Scientist: The target is the helix-turn-helix domain of PdxR from Corynebacterium glutamicum: TSIPTQLTEQIRRLVARGILTPGDPLPSSRSLSTQLGVSRGSVVTAYDQLAGEGYLSTARGSGTTINPD

The starting antibody Fv is: VH: EVQLVESGAEVVKPGASVKMSCKASGYTFTSYSMHWIKQTPGQGLEWIGAIDTGSGSTSYTQKFKVKATLTSDKSSSTAYMQLSSLTSEDSAVYFCARLEESTNNPLDYWGQGTSVTVSS VL: DIVMTQSPASLTVSLGQRATISCRASKSLDFIGENLLHWYQQRPGQPPKLLIYLASNLESGVPARFNGSGSGTDFTLNIHPVEEEDAATYYCQHGLLKPYTFGSGTKLEIK

Predicted structure:
Amino acid sequence: TSIPTQLTEQIRRLVARGILTPGDPLPSSRSLSTQLGVSRGSVVTAYDQLAGEGYLSTARGSGTTINPD
Amino acid sequence: EVQLVESGAEVVKPGASVKMSCKASGYTFTSYSMHWIKQTPGQGLEWIGAIDTGSGSTSYTQKFKVKATLTSDKSSSTAYMQLSSLTSEDSAVYFCARLEESTNNPLDYWGQGTSVTVSS
Amino acid sequence: DIVMTQSPASLTVSLGQRATISCRASKSLDFIGENLLHWYQQRPGQPPKLLIYLASNLESGVPARFNGSGSGTDFTLNIHPVEEEDAATYYCQHGLLKPYTFGSGTKLEIK
């Protein structure tokens, strides 16, 4: 299972458990990739996947947050 | 009641293969991934890999990528692990354990273990 | 791979006293505010049993004398007061990124 897929699954788990709730910020892709020791591209791919699924939004200058679901 | 029942003990010769099973009951099989863990006589636990029982997607610790093959059968709610080219270093107890992919649950239920003894 | 270092390898504790078991990860296990660290108990002749998940949450049916704490790279399992049935080997395990890895285990004996 690829790193982007694993990240996507872990974030979905946090949403399902109620730990991430609507409006909650996610770390920048740079910050998360540094923390985890994975490529930034992997984090970007995961964030793009979650955005495509409607879980999160990115606003210019405001970062990435959890969508109302 | 959630149960994971593993196949019986195996005594095999070096170079052979063995395929063990883990039959699940009491829950929706495809809602949980199945994980396999090796325990050596010194009580060390090594994560071998996992299979997503819905998709069949697998992941392995690098040490086990050639050694182990994970499969599952949705219709019988059974996960399988095949170990190939056995050596004495493969003698161990092998556990299956489930993990719920939709929540951040750990390995919450474990099988009773399958003992594999590789002897010349 | 994330290396999980447990200490001590074994300890002997008097009935009713406190047992303290340490687990250190080679990389932070904090994932967006949750520490993906789990503890398992394995009694002789039995499979491991989930004890504590996400560093500090007791699994259903686990007595309150078990307590998990810590964050980042350093985690602790405390048992107080120690009971006879607590004689077992305890393992930590990270759930951050595959492959998952376990600590080497800590054997607890009751005297």

How does it sit?

Colleague: Every structure and binding effect here is computed rather than measured. H: and L: mark the antibody's heavy and light chains, each numbered sequentially; unprefixed residues are the target's. L:F31 and L:I32 cover a hydrophobic patch around I11 and L14, CDR-L3 hydrogen-bonds to Q6 and Q10, and H:E101 forms a salt bridge with R13. Each trial is compared with the parent, the best design so far.

Scientist: What does H:E100L+L:L96K do?

Colleague: Predicted binding is weaker, and no reliable pose emerges. H:E100 has no steady contact, whereas L:L96 rests against L36, a nonpolar neighbour that may suit lysine poorly.

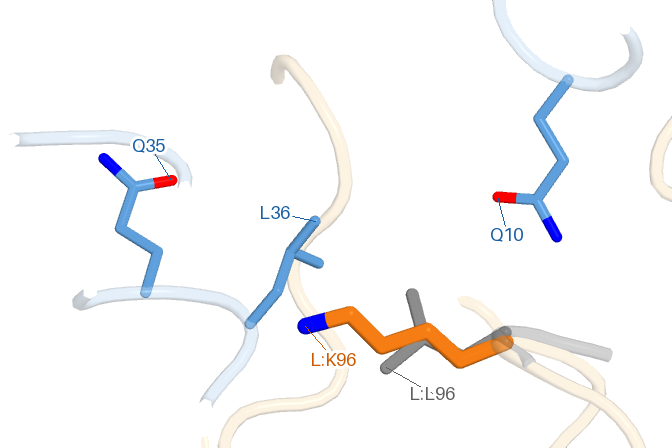
L:L96K near Q10, Q35 and L36, with the old side chain gray, the new one orange and target residues blue. The close-ups each come from a single predicted structure, whose polar contacts are dashed; some don't hold up in repeat predictions, and the text doesn't count them.

Scientist: And L:D30S+L:I32V?

Colleague: It is a poorer predicted binder, with an uncertain pose. L:D30 bonds to Q35 through backbone, while L:I32 reaches I11, L14, L20, L26 and P27. Valine may underfill that patch, though neither mutation is isolated.

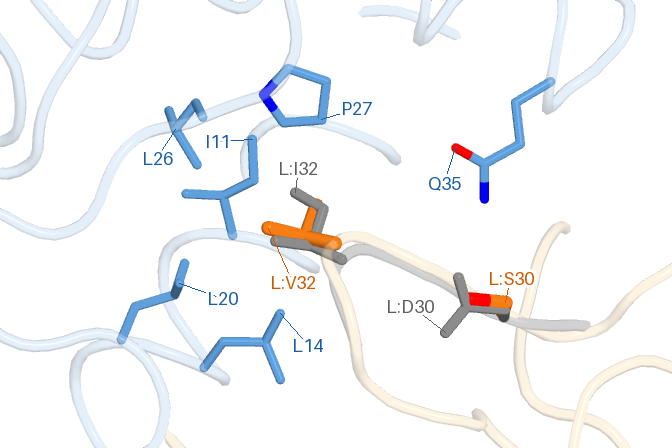
L:I32V and L:D30S with I11, L14, L20, L26, P27 and Q35.

Scientist: What about L:K98H?

Colleague: Predicted binding is essentially unchanged. Histidine keeps both the packing and the backbone hydrogen bond with Q6, so lysine's charge seems dispensable.

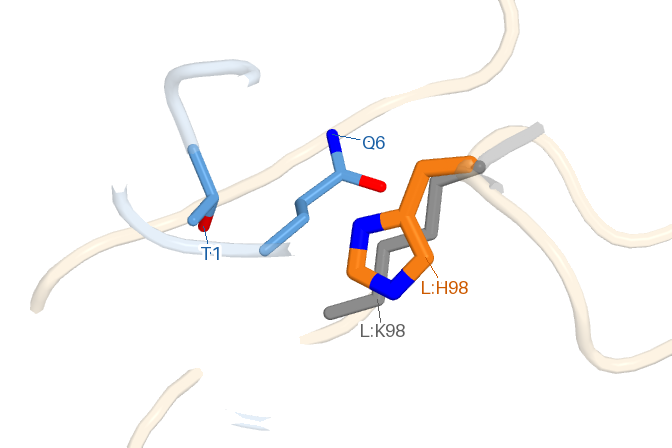
L:K98H beside T1 and Q6.

Scientist: How does L:D30F+L:F31L+L:Y53W+L:L96T fare?

Colleague: It is predicted to bind more weakly and has no settled placement. Shrinking L:F31, which contacts L7, Q10, I11, L14 and L36, could cost packing, as could shortening L:L96, but four changes obscure the cause.

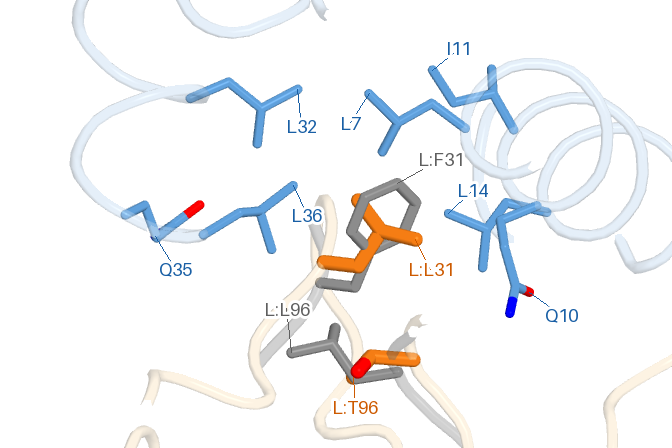
L:F31L and L:L96T with L7, Q10, I11, L14 and L36.

Scientist: And L:F31W+L:Y100Q?

Colleague: Predicted binding is reduced, again without a dependable pose. Tryptophan may be too bulky for the phenylalanine's site, although L:Y100, which grazes Q10 and R13, could also matter.

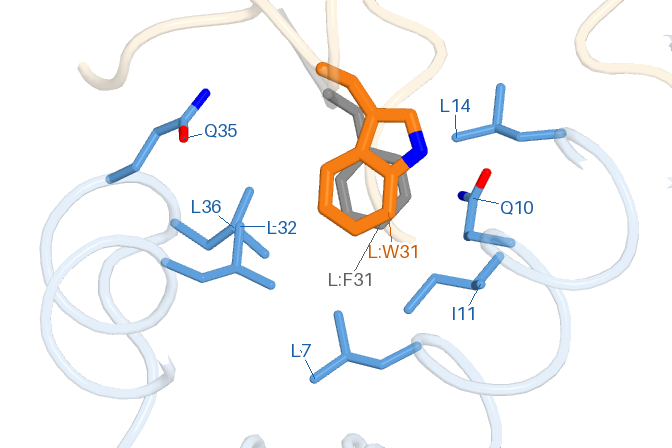
L:F31W among L7, Q10, I11, L14 and L36.

Scientist: What happens with H:E101Y+L:K27D+L:F31Y+L:L97Q?

Colleague: Predicted binding is much weaker, and the pose is unresolved. These mutations disturb the R13 salt bridge, L:K27's hydrogen bond to the L36 backbone, the hydrophobic patch and L:L97's contact with Q6, so none can be singled out.

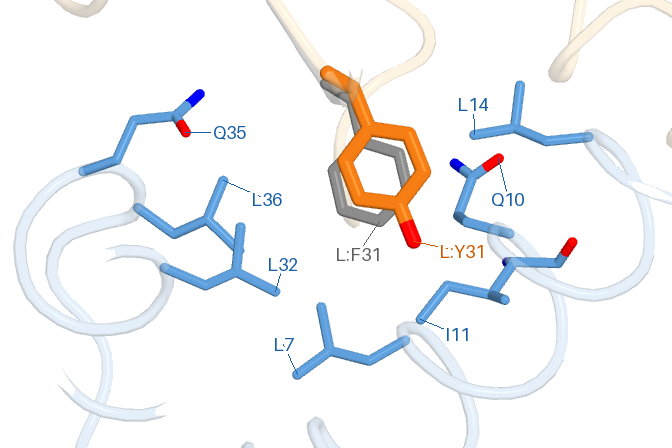
L:F31Y laid onto the parent's pose near L7, Q10, I11, L14 and L36.

Scientist: What about H:N104I+L:K98F?

Colleague: Predicted binding stays about level. H:N104 only brushes R13 and R17, whereas isoleucine lies against L14 and R17. L:F98 keeps the Q6 contacts and adds T1. The extra contacts bring no clear gain, so the parent stays.

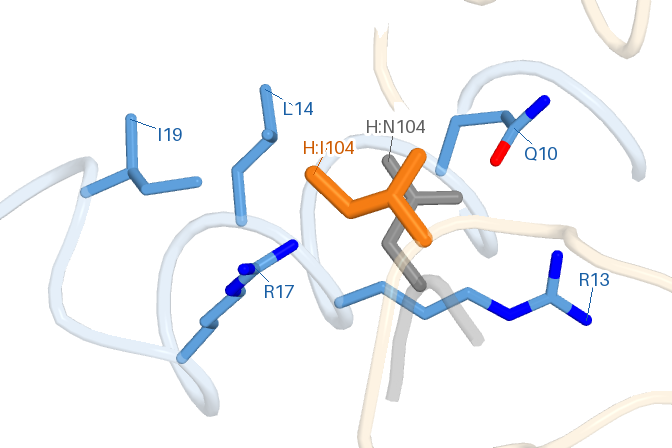
H:N104I near R13, L14 and R17.

Scientist: And H:E101T?

Colleague: It is predicted to bind more tightly and becomes the parent. Threonine gives up the salt bridge with R13 but keeps the backbone hydrogen bond. Glutamate also sits close to the negative E9, so relieving that repulsion probably outweighs the lost bridge.

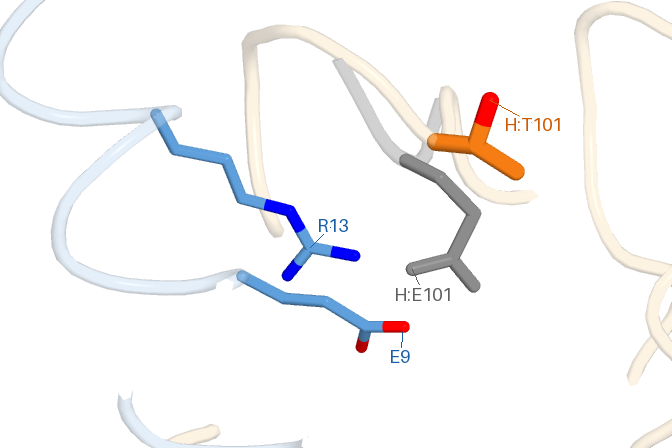
H:E101T beside E9 and R13.

Scientist: What does H:S57N+L:L96Q do?

Colleague: It is a much poorer predicted binder, with no trustworthy pose. H:S57 hardly reaches T1, while L:L96 meets L36. As with lysine, a polar replacement for that leucine is suspect, though not isolated.

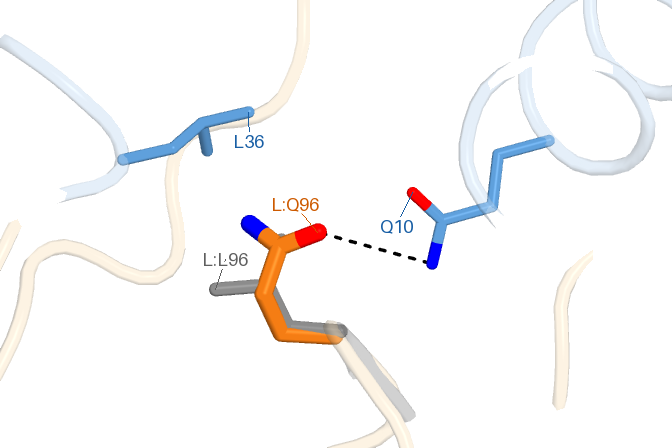
L:L96Q beside Q10 and L36.

Scientist: And L:F31Y alone?

Colleague: Predicted binding is sharply reduced, and the placement becomes uncertain. The only addition is a hydroxyl, which probably crowds the site around L7, I11, L14 and L36 or is buried without a partner.

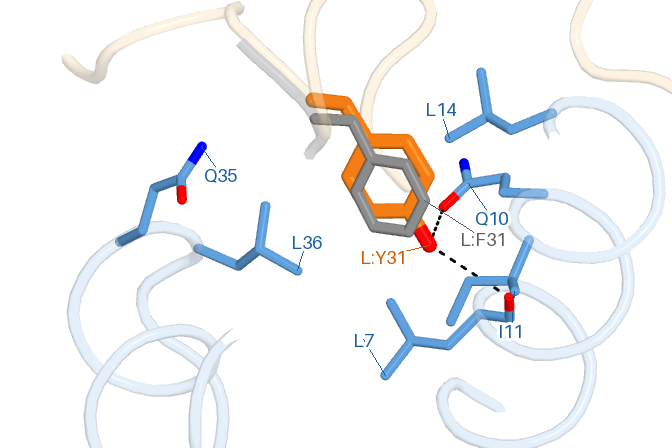
L:F31Y among L7, Q10, I11, L14 and L36.

Scientist: How about H:S59T+L:E34Q+L:L54F+L:Y100F?

Colleague: It is predicted to bind far more weakly, without a clear pose. In the parent, H:S59 hydrogen-bonds to T1, L:E34 lies against L14 and I19, and L:L54 against R17. Losing an acid near R17 might contribute, but the effects cannot be separated.

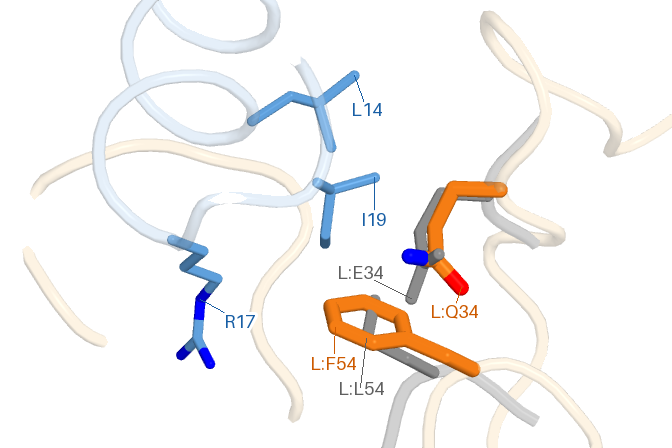
L:E34Q and L:L54F near L14, R17 and I19.

Scientist: And H:L99F+H:E100D+L:F31Y+L:L97R?

Colleague: Predicted binding is far weaker, with no convincing placement. Both heavy-chain positions only skim R13, and L:L97 contacts Q6. L:F31Y could account for the drop by itself, so we learn little about the others.

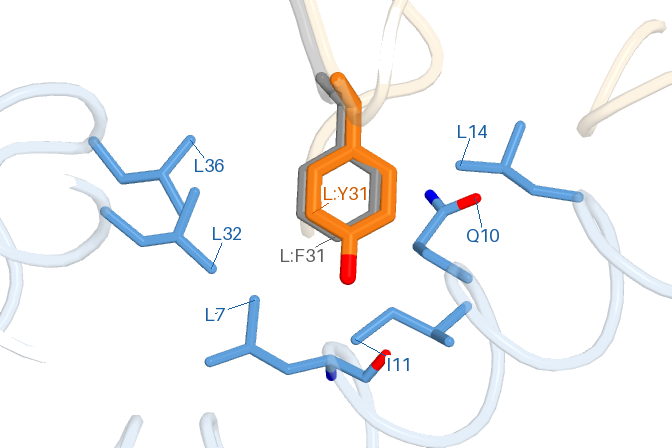
L:F31Y overlaid on the parent's pose near L7, I11, L14 and L36.

Scientist: What about H:S57D+H:S59G+H:T103I+L:K98Y?

Colleague: Predicted binding is improved, making this the parent. H:G59 loses serine's hydrogen bond to T1, but H:D57 makes one, and L:Y98 reaches T1 while retaining Q6. H:I103 settles against R17, where threonine only grazed R13 and A16. Elsewhere, H:T58 gains a backbone bond with T1, and L:E34 a salt bridge with R17. No single mutation can take the credit.

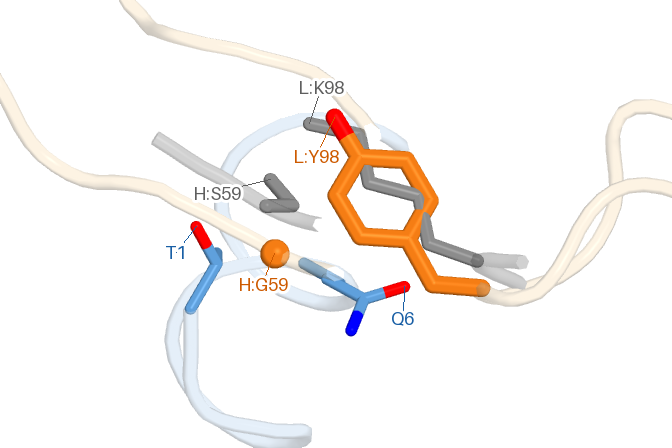
L:K98Y and H:S59G beside T1 and Q6.

Scientist: And L:L97D?

Colleague: It is a far poorer predicted binder, and its pose is in doubt. Leucine lies against Q6; a short, charged aspartate probably loses that packing and is costly to shield from water.

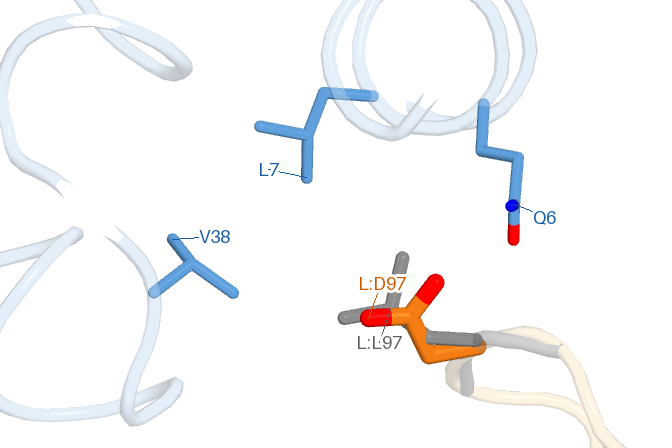
L:L97D laid onto the parent's pose near Q6, L7 and V38.

Scientist: How does H:D57S+H:I103Y fare?

Colleague: Predicted binding is stronger, and both mutations are carried forward. The restored serine hydrogen-bonds to T1, including its backbone. Tyrosine extends isoleucine's R17 contact to A16 and adds a backbone hydrogen bond with R17. A broad ring plausibly suits this helix surface, though either change may be responsible.

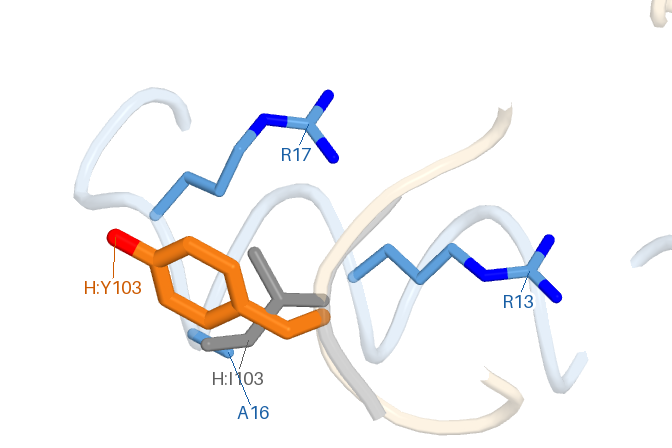
H:I103Y near R13, A16 and R17.

Scientist: What does L:E34F do?

Colleague: Predicted binding is greatly reduced. Phenylalanine still meets L14 and I19, but the R17 salt bridge disappears. H:N105 trades its Q10 hydrogen bond for one to R17, L:Y53 also bonds to R17, H:N104 loses its backbone bond to R13, and L:I32 loses L14. The new contacts apparently cannot replace the charge pair and the original fit.

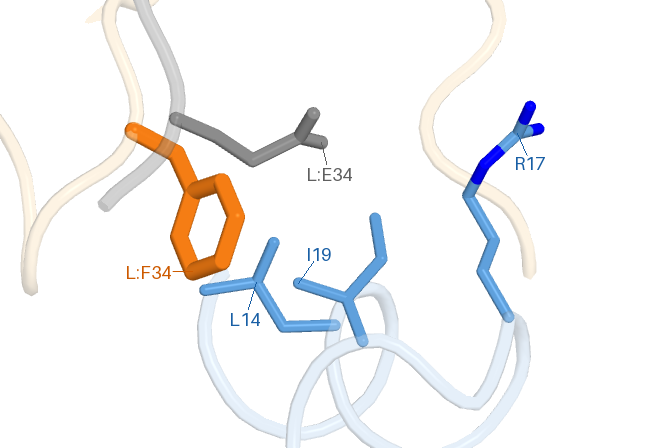
L:E34F beside L14, R17 and I19.

Scientist: And H:S102G?

Colleague: It is predicted to bind much more weakly, with no firm pose. Serine only brushes R12, R13 and A16, so contacts don't explain this. Glycine may make CDR-H3 too flexible.

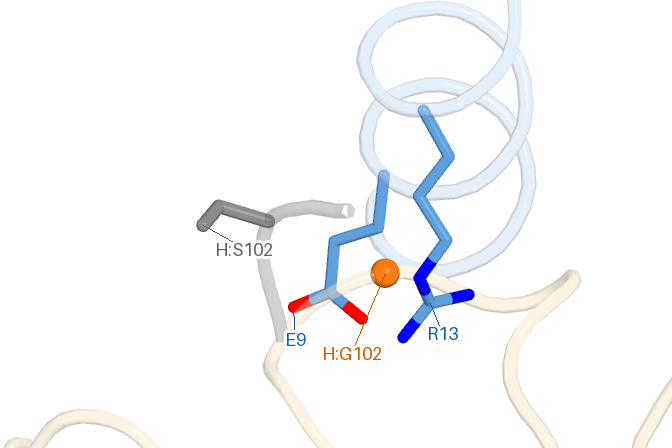
H:S102G overlaid on the parent's pose near E9 and R13.

Scientist: What about H:G59S+H:T101E+H:Y103T+L:I32V?

Colleague: Predicted binding is much weaker, and no pose is well supported. Three mutations restore starting residues, bringing back the acid near E9 and removing the ring against A16 and R17, while valine trims the hydrophobic contact. Any could contribute.

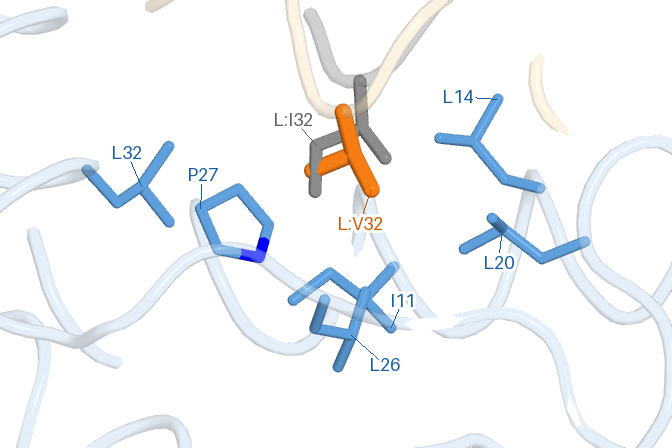
L:I32V among I11, L14, L20, L26, P27 and L32.

Scientist: Which design is best overall?

Colleague: The one carrying H:S59G+H:E101T+H:T103Y+L:K98Y relative to the start. It is a far better predicted binder, with a confidently modelled interface: VH: EVQLVESGAEVVKPGASVKMSCKASGYTFTSYSMHWIKQTPGQGLEWIGAIDTGSGSTGYTQKFKVKATLTSDKSSSTAYMQLSSLTSEDSAVYFCARLETSYNNPLDYWGQGTSVTVSS VL: DIVMTQSPASLTVSLGQRATISCRASKSLDFIGENLLHWYQQRPGQPPKLLIYLASNLESGVPARFNGSGSGTDFTLNIHPVEEEDAATYYCQHGLLYPYTFGSGTKLEIK

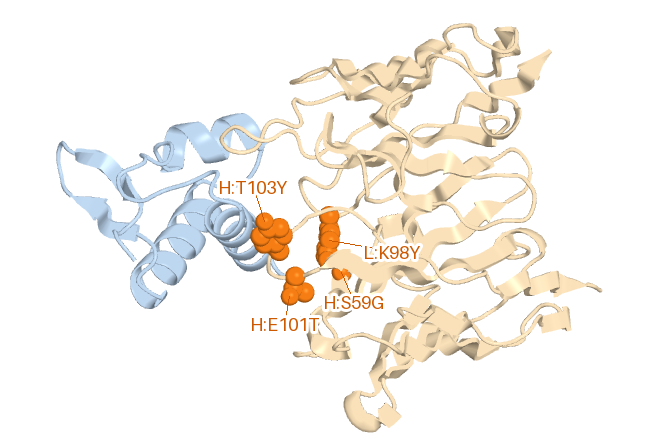
The final complex, with the target pale blue, the binder pale orange and side chains that differ from the start as orange spheres.

Scientist: So what does this target want from a binder?

Colleague: The predictions favor phenylalanine at L:31 and isoleucine at L:32 on the hydrophobic patch, with leucines at L:96 and L:97 against L36 and Q6. The evidence for L:I32 and L:L96 comes only from combined mutations. They also favor glutamate at L:34 to pair with R17, neutral threonine at H:101 near E9, and serine at H:102. Tyrosine at H:103 against A16 and R17, and serine at H:57 bonding to T1, look useful together. L:98 tolerates several side chains, probably because its hydrogen bond uses backbone.

They argue against a hydroxyl on the L:31 ring, an acid at L:97 or beside E9, glycine at H:102, and trading the R17 salt bridge for hydrophobic bulk.